Substitutions in a minibinder against a Toprim domain-containing protein

The target was a Toprim domain-containing protein from Bacteroidales.

Target sequence: MSFKGCIAPKAVTTIKRGADRLQIFEGFMDFLSWQTLNPSSTCDAIVLNSLALLPRIKEQIAGYREVESFLDNDDAGHKSFAVLKQMLPQIVDGAVRYREHKDLNEWLVAQSQLKCKQPLLPTTKRGIRR

Starting binder sequence: MTTYTLDLSDGYRLEMIVKPKKDDYADAEIRYIDPKGESSSLTFNILKKNLTEKMVRNILKDALIFFSDNVGHSDRNEISIDDMKIIKTEQ

Backbone model:
Amino acid sequence: MSFKGCIAPKAVTTIKRGADRLQIFEGFMDFLSWQTLNPSSTCDAIVLNSLALLPRIKEQIAGYREVESFLDNDDAGHKSFAVLKQMLPQIVDGAVRYREHKDLNEWLVAQSQLKCKQPLLPTTKRGIRR
Amino acid sequence: MTTYTLDLSDGYRLEMIVKPKKDDYADAEIRYIDPKGESSSLTFNILKKNLTEKMVRNILKDALIFFSDNVGHSDRNEISIDDMKIIKTEQ
């Protein structure tokens, strides 16, 4: 045996970097792609791995100054963001960056086809580029 | 094609396989291989130009946490790979 394809996630994945800002991703592949777009970003991260695990992060997300989610732009992702919003009314919807695409990976592929650099992550300091 | 291999102390192995695409982009696959040779994997798209040695190590570190939580032993997400050798192979 060698390759088994996709795995069945059993837990959320938490990446702690000592930050007071948190980013929530639907899949680990989205998180990994995001890392190569923003190599100097220093946010903590939670990867849900399954939207069914969403209830497990309620206590964890409450401790951050700023929380932004990067869920898929499908019905399940939208419903899950609504649940996150109930848990944390101040949560920011990061999926607006790729509203024309199903997910971060699709958006990344589209950026390469346009031969454009990925835009900076919109935050409370939107528009600052260096 | 570039492969980054990290042998863990307990017979497990991580492999990151990078297949260049147009311009600065690539397809990446990370495989988590147990001592019996059975594997789990993730596939994703990356911006290759930002894929430094430090970034590869950070990606593998984060992937180890993910695989430990979702495939194998949860106590592995505290394993430090900072001083482990990553072997780079070109094909």

All structures and outcomes described here were predicted by computation, and none was measured in an experiment.

In round 1, K22E+R31T+S39Y was predicted to weaken binding relative to the parent, meaning the best design so far, here the starting binder. Binder residues K22 and R31, on the second and third strands, had made no lasting contact with the target, while S39 on the fourth strand had grazed target M1, S2 and K4. The variant could not be placed reliably on the target, and the loss could not be traced to any one substitution.

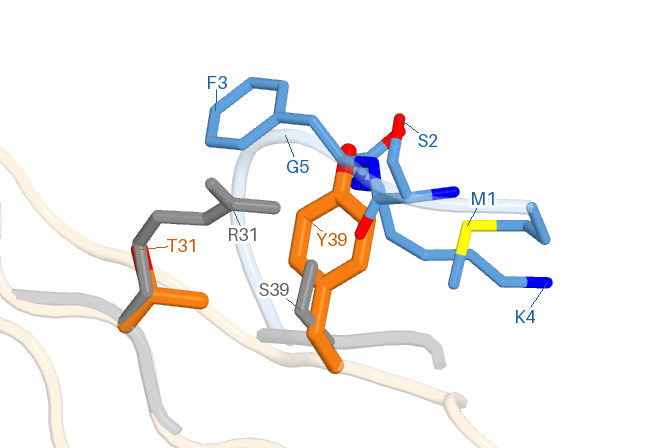
S39Y and R31T near target M1 to G5, with the variant overlaid on the parent's pose, old side chains in gray, new ones in orange and target residues in blue. In every panel, a dashed line is a polar contact in that particular model; the text follows the consensus of the predictions, so the two can differ.

Round 2 tested D34N, and predicted binding was essentially unchanged. Neither the acid nor the neutral amide at this third-strand position engaged the target, so the charge seemed to matter little. The parent was kept, as it was after any tie or loss.

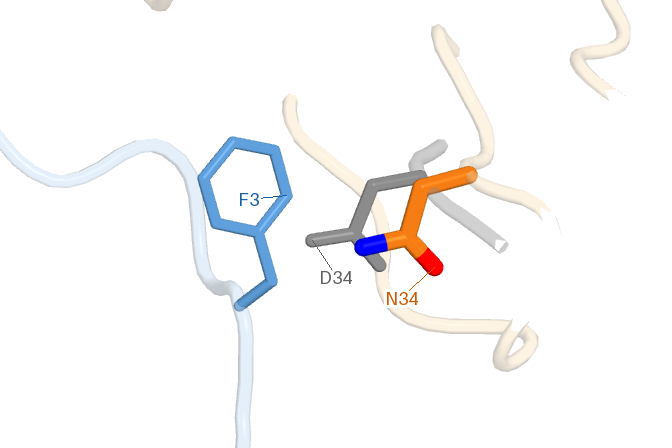
D34N, shown with target F3.

N45D, in round 3, brought a large predicted loss. Binder N45, on the fourth strand, had hydrogen bonded to target S33 through its backbone, and the variant had no dependable binding pose. Aspartate has the same backbone and nearly the same shape, so that bond alone did not explain the result. A negative charge may have been costly to shield from water near target L108 and V109.

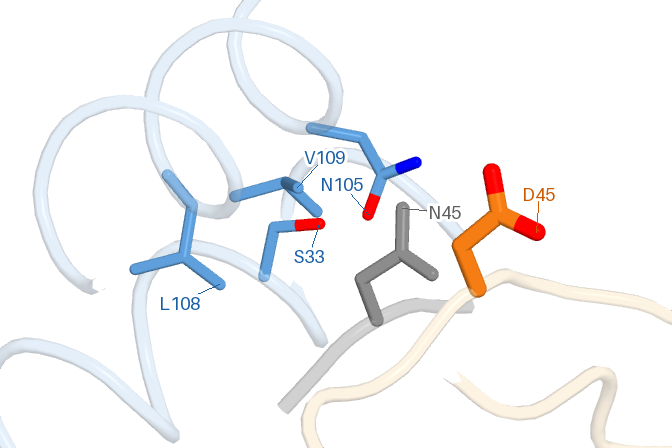
N45D, with target S33, N105, L108 and V109.

Round 4 combined K22S+D23T+A63V and came out level with the parent. Binder position 22 stayed out of contact, and loop position 23 gave up a faint touch on target S112. In the binder's helix, V63 rested against target F28, which alanine had only brushed. The extra nonpolar contact gave no net benefit in this combination.

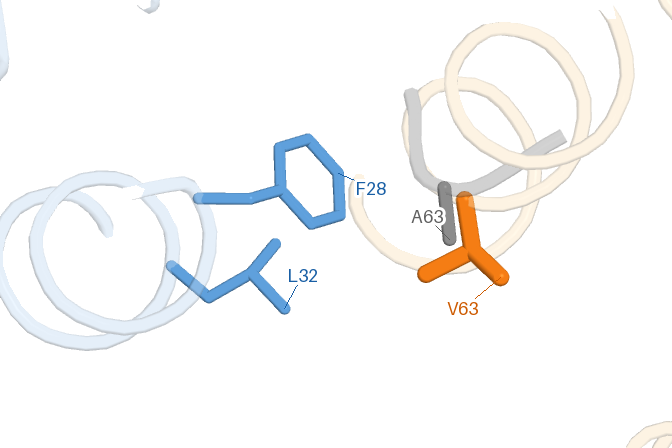
A63V beside target F28 and L32.

With I65M in round 5, predicted binding was weaker. The binder's helical I65 had lain against target I15, whereas the methionine variant found no convincing placement. Both side chains are hydrophobic, which suggested that the compact, branched shape of isoleucine suited this spot better than a longer, flexible chain.

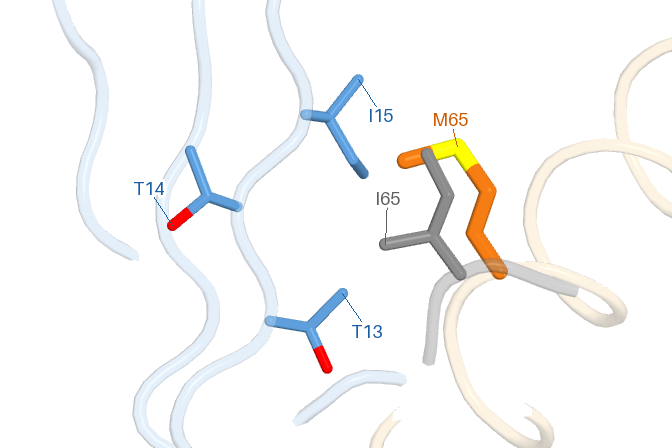
I65M beside target T13, T14 and I15.

In round 6, N70F was far inferior by the score. Binder N70, also in the helix, had lightly touched target I7, K10 and T13, and with phenylalanine the complex became uncertain. A bulky ring unable to form ordinary hydrogen bonds may have been a poor match for this partly polar patch.

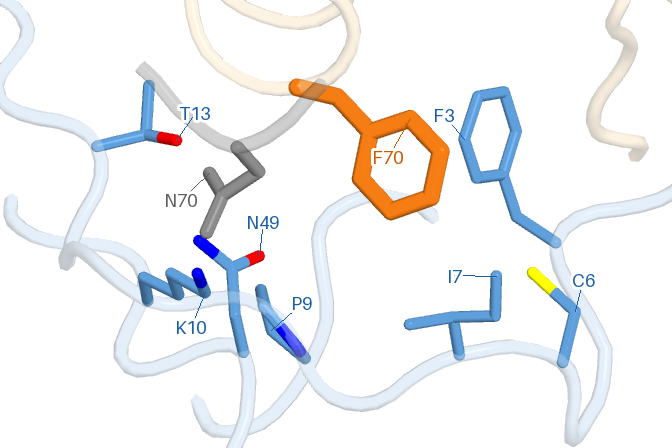
N70F among target F3, I7, P9, K10 and T13.

Round 7, N45F+D62V+F66L, was predicted to weaken binding greatly. In the parent's helix, D62 had formed a salt bridge with target R17 and leaned on I15 and F31, while F66 had met target I7 and F28. Valine could not pair with arginine, leucine lacked the broad aromatic face, and phenylalanine added bulk at binder position 45, beside target S33. Any of these could have contributed, and no trustworthy pose was available to inspect.

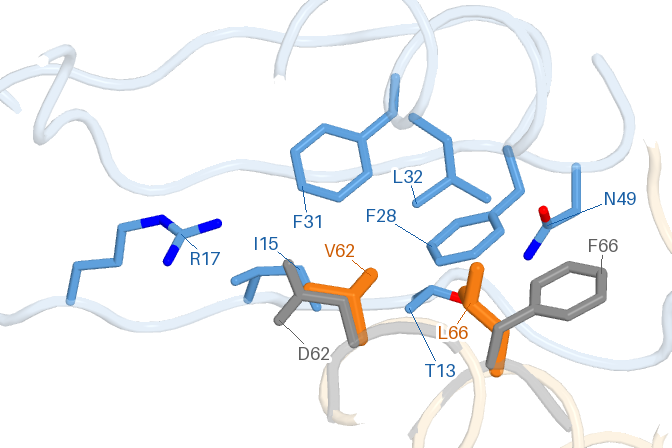
D62V and F66L overlaid on the parent's pose, with target I15, R17, F28, F31 and L32.

A large predicted loss followed G37Q+D62E+D69N in round 8. Binder G37 had been free of stable contacts, and helical D69 had only skimmed target K10 and T13. Glutamate preserved the charge of binder D62 but added a methylene group, which might have misaligned the salt bridge to target R17. This remained conjecture, since the substitutions came together and the variant's placement was unresolved.

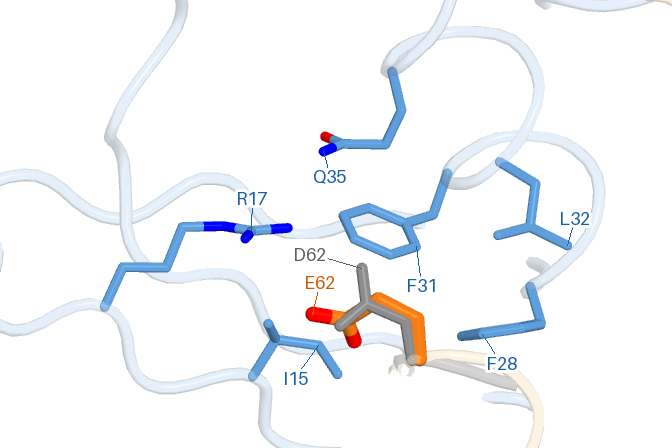
D62E overlaid on the parent's pose, with target I15, R17, F31 and Q35.

Round 9 introduced E38S, with no appreciable change in predicted binding. The fourth-strand glutamate had just reached target K4, and serine made no persistent contact. Despite their opposite charges, the glutamate and lysine had apparently contributed little as a pair.

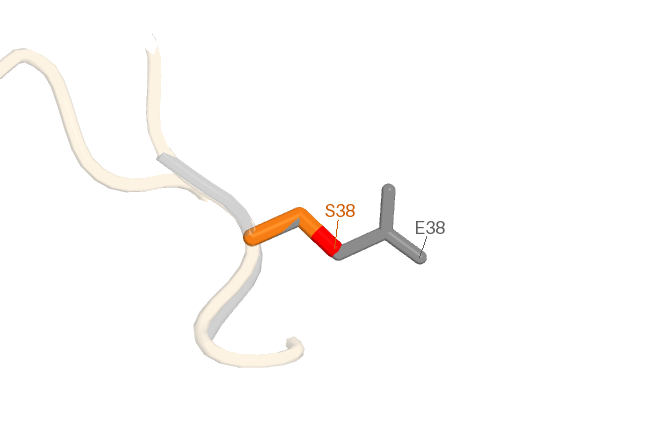
E38S, with the parent overlaid on the new pose and no target residue near enough to draw.

For N45S+N50D+N70D, in round 10, predicted binding was much weaker. The binder's loop residue N50 had hydrogen bonded to the backbone of target T36 and rested on P39. Aspartate cannot donate a side-chain hydrogen bond as asparagine can, which offered one possible cause. However, binder N45 near target S33 and binder N70 near target K10 changed too, and no reliable complex emerged.

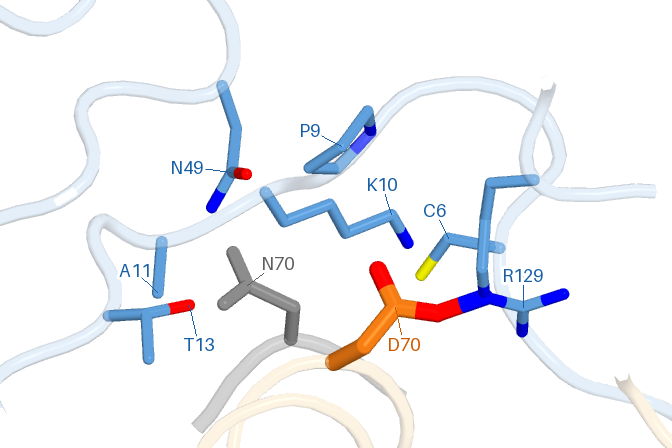
N70D among target P9, K10, A11, T13 and N49.

Y25I left predicted binding about where it was in round 11. On the third strand, isoleucine covered target L108 and S112 as tyrosine had, and binder L47 also came against target L108. The site evidently accepted an aliphatic side chain in place of the ring and hydroxyl, but the parent retained tyrosine.

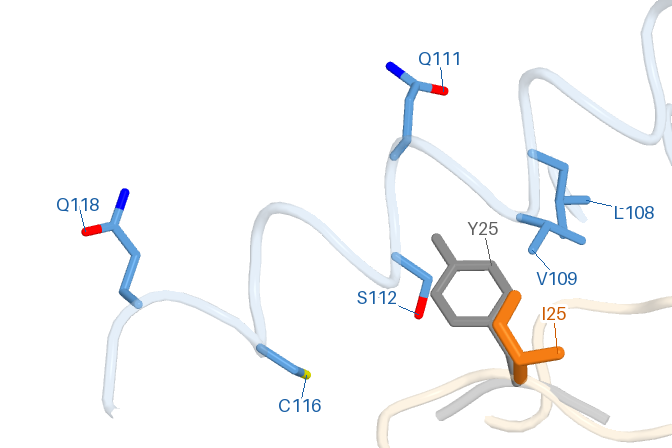
Y25I, with target L108, V109, Q111 and S112.

In round 12, M55L was predicted to strengthen binding, and the variant became the parent. Methionine in the binder's helix had contacted target Q35 and P39, and leucine kept both while adding T36. Its branched, less flexible side chain probably fitted more snugly against the end of this target helix.

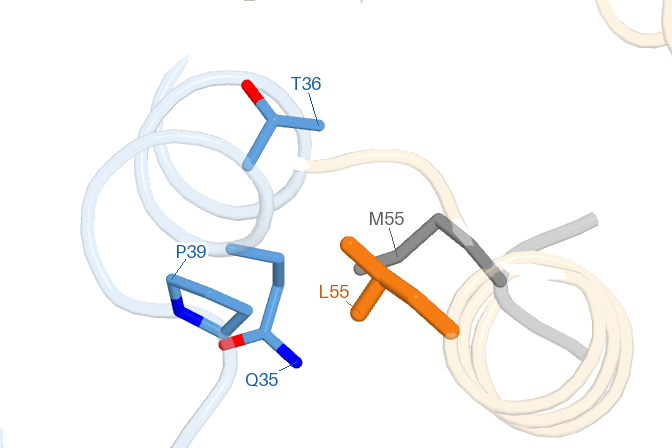
M55L beside target Q35, T36 and P39.

Round 13 tried I65A on the new parent and gave a predicted loss. Alanine no longer reached target I15. Elsewhere, binder L55 slipped off target P39, while binder N45 gained contact with target L108. Taken with I65M, this implied that position 65 needed both enough reach and a suitable shape.

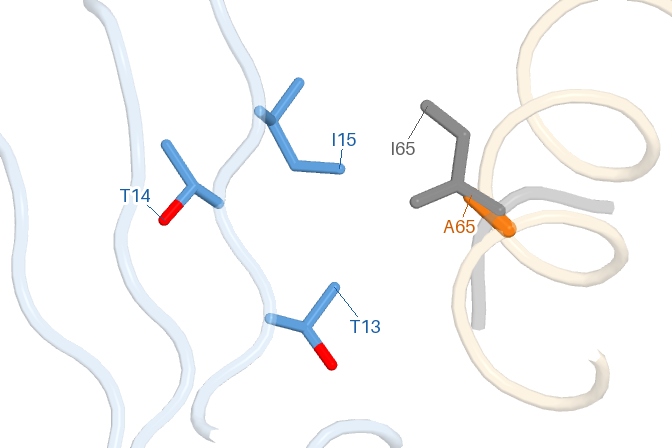
I65A beside target T13, T14 and I15.

L42K+N50Q+N70F, in round 14, was far inferior to the parent by the score. On the fourth strand, lysine lost the hydrophobic contact that L42 had made with target F28. Binder Q50 touched target T36 but lacked the asparagine's hydrogen bond and its contact with target P39. Binder L47 also shifted from target T36 to L108 and S112. Although F70 pressed on target C6 and P9, where asparagine had merely grazed P9, the new contacts apparently did not make up for those lost.

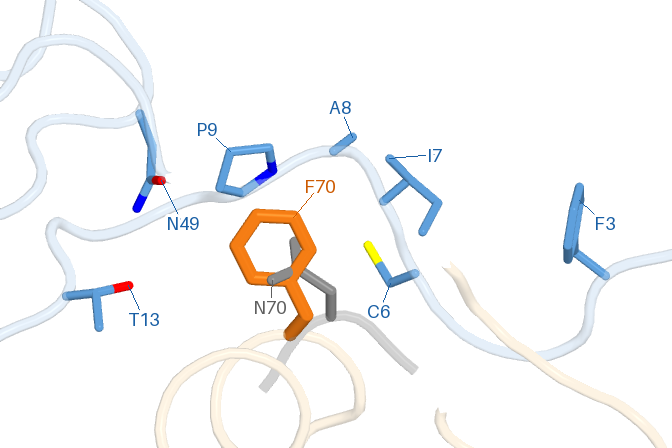
N70F among target F3, C6, I7, A8 and P9.

Round 15 made the single substitution I46A, a predicted gain that was carried forward alongside M55L. This fourth-strand position sat against target T36 both before and after, so the contacts did not explain the gain. The smaller side chain may have let the strand settle with less crowding.

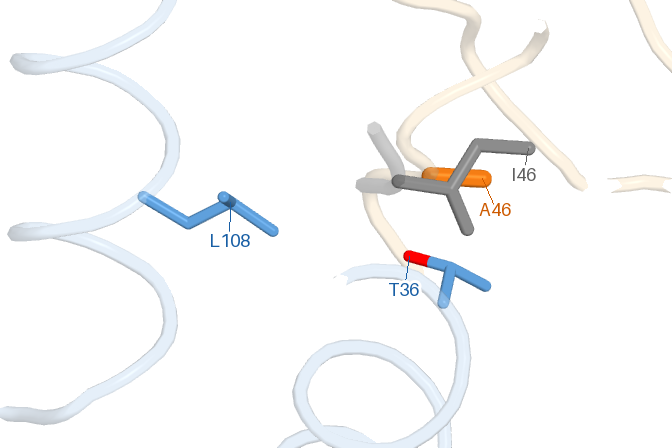
I46A, with target T36 and L108.

In round 16, E38W+I59V+I65H made predicted binding much weaker. Binder E38 had been out of contact, helical I59 had brushed target L32 and T36, and I65 had lain on target I15. The variant's pose was too uncertain to interpret. Given the earlier losses at position 65, a polar histidine facing target I15 was a plausible cause, though it was not tested alone.

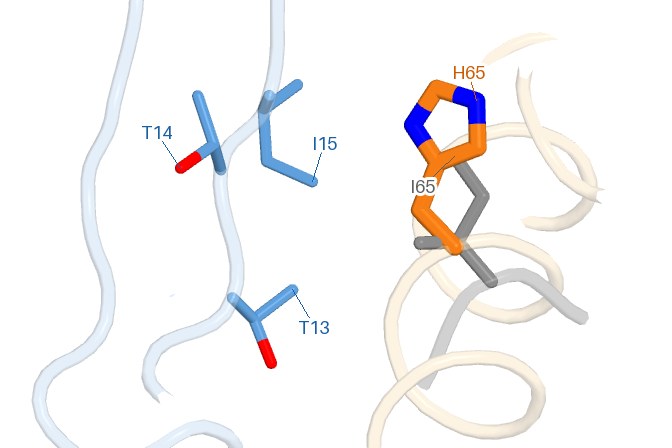
I65H beside target T13, T14 and I15.

With D24F+I59L+N70H in round 17, predicted binding was stronger, and all three substitutions entered the parent. In a binder loop, F24 lay against target K115, whose long aliphatic stem can support a ring, whereas aspartate had made no stable contact. Binder L59 settled against target L32 and Q35, replacing the isoleucine's glancing touches. Binder H70 met target F3, giving up the contact with P9 and the hydrogen bonds to the K10 and A11 backbone that asparagine had made in the preceding parent. Binder L42 also gained target L32, and binder F66 gained target F3. Broader nonpolar packing was a likely explanation, but no single substitution could be credited.

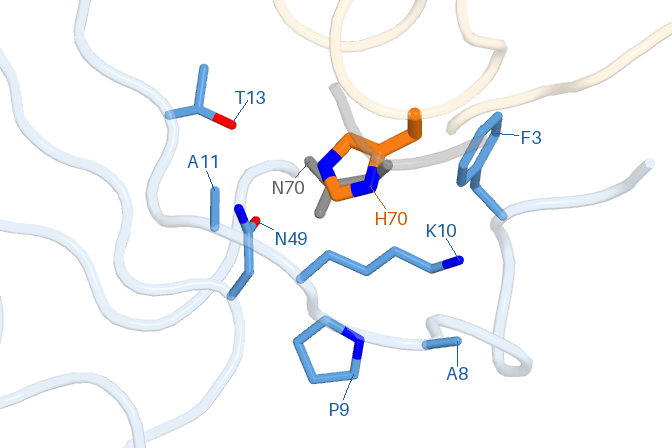
N70H among target F3, P9, K10 and A11.

Round 18 tested S40N, which roughly tied with the parent and was not kept. On the fourth strand, S40 had shared a backbone-to-backbone hydrogen bond with target M1 and rested on F3, while asparagine only skimmed F3 and I7. Binder F66 and H70 also lost target F3, and binder Y25 lost target S112. These losses did not account for a tie, and they hinted that the contacts at the target's N-terminus were not essential.

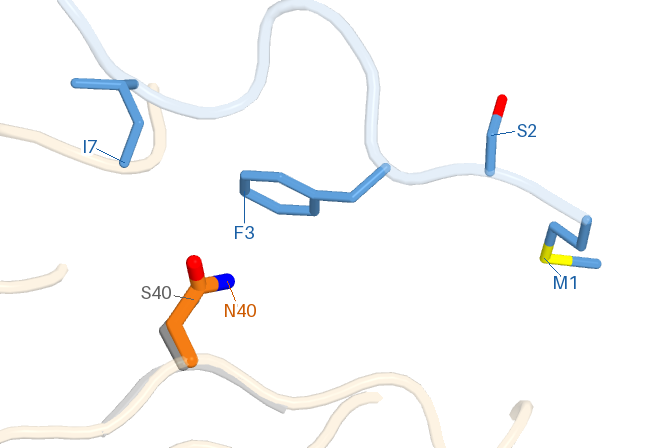
S40N, with target M1, S2, F3 and I7.

M84L, in round 19, made no real difference to predicted binding, and the parent stayed. Neither side chain at this binder loop position engaged the target, in contrast to the same exchange at position 55.

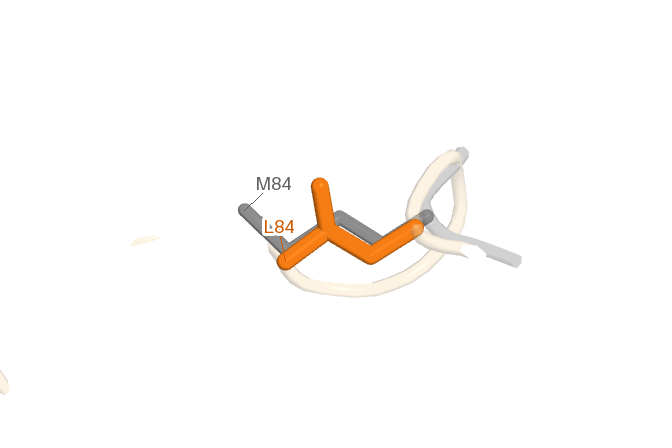
M84L, with no target residue near enough to draw.

The best design overall came from round 17 and carried D24F+I46A+M55L+I59L+N70H. Its predicted binding was far stronger than that of the starting binder, and its interface was modelled with confidence.

Final binder sequence: MTTYTLDLSDGYRLEMIVKPKKDFYADAEIRYIDPKGESSSLTFNALKKNLTEKLVRNLLKDALIFFSDHVGHSDRNEISIDDMKIIKTEQ

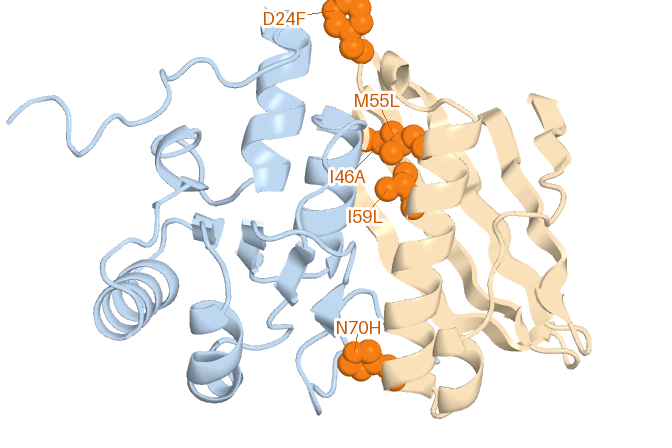
The whole final complex, with the target in pale blue, the binder in pale orange and the side chains that differ from the start as orange spheres.

The predictions favored a binder that covered the target's helical surface from F28 to L37 with a strand and a helix. On the strand, hydrophobic L42 and F44 lay over target F28, M29 and L32, a small A46 faced T36, and L47 met T36 and L37. The backbones of binder N45 and L47 hydrogen bonded to target S33 and T36, respectively, and the amide of binder N50 bonded to the T36 backbone. On the helix, the favored design had leucines at 55 and 59, an aspartate at 62 paired with target R17, a branched isoleucine at 65 on target I15, and an aromatic F66 on target F28 and F3. At the edges, binder F24 and H70 reached target K115 and F3, though they and L59 were favored only as a group, and position 25 accepted tyrosine or isoleucine.

Single substitutions in the binder argued against aspartate at 45, methionine or alanine at 65, and phenylalanine at 70. Less directly, the combinations argued against placing a charge at 42 or replacing N50, D62 or F66. Overall, the predictions favored adjusting the shape of the nonpolar side chains around target T36 while preserving the neighboring hydrogen bonds and the salt bridge to target R17.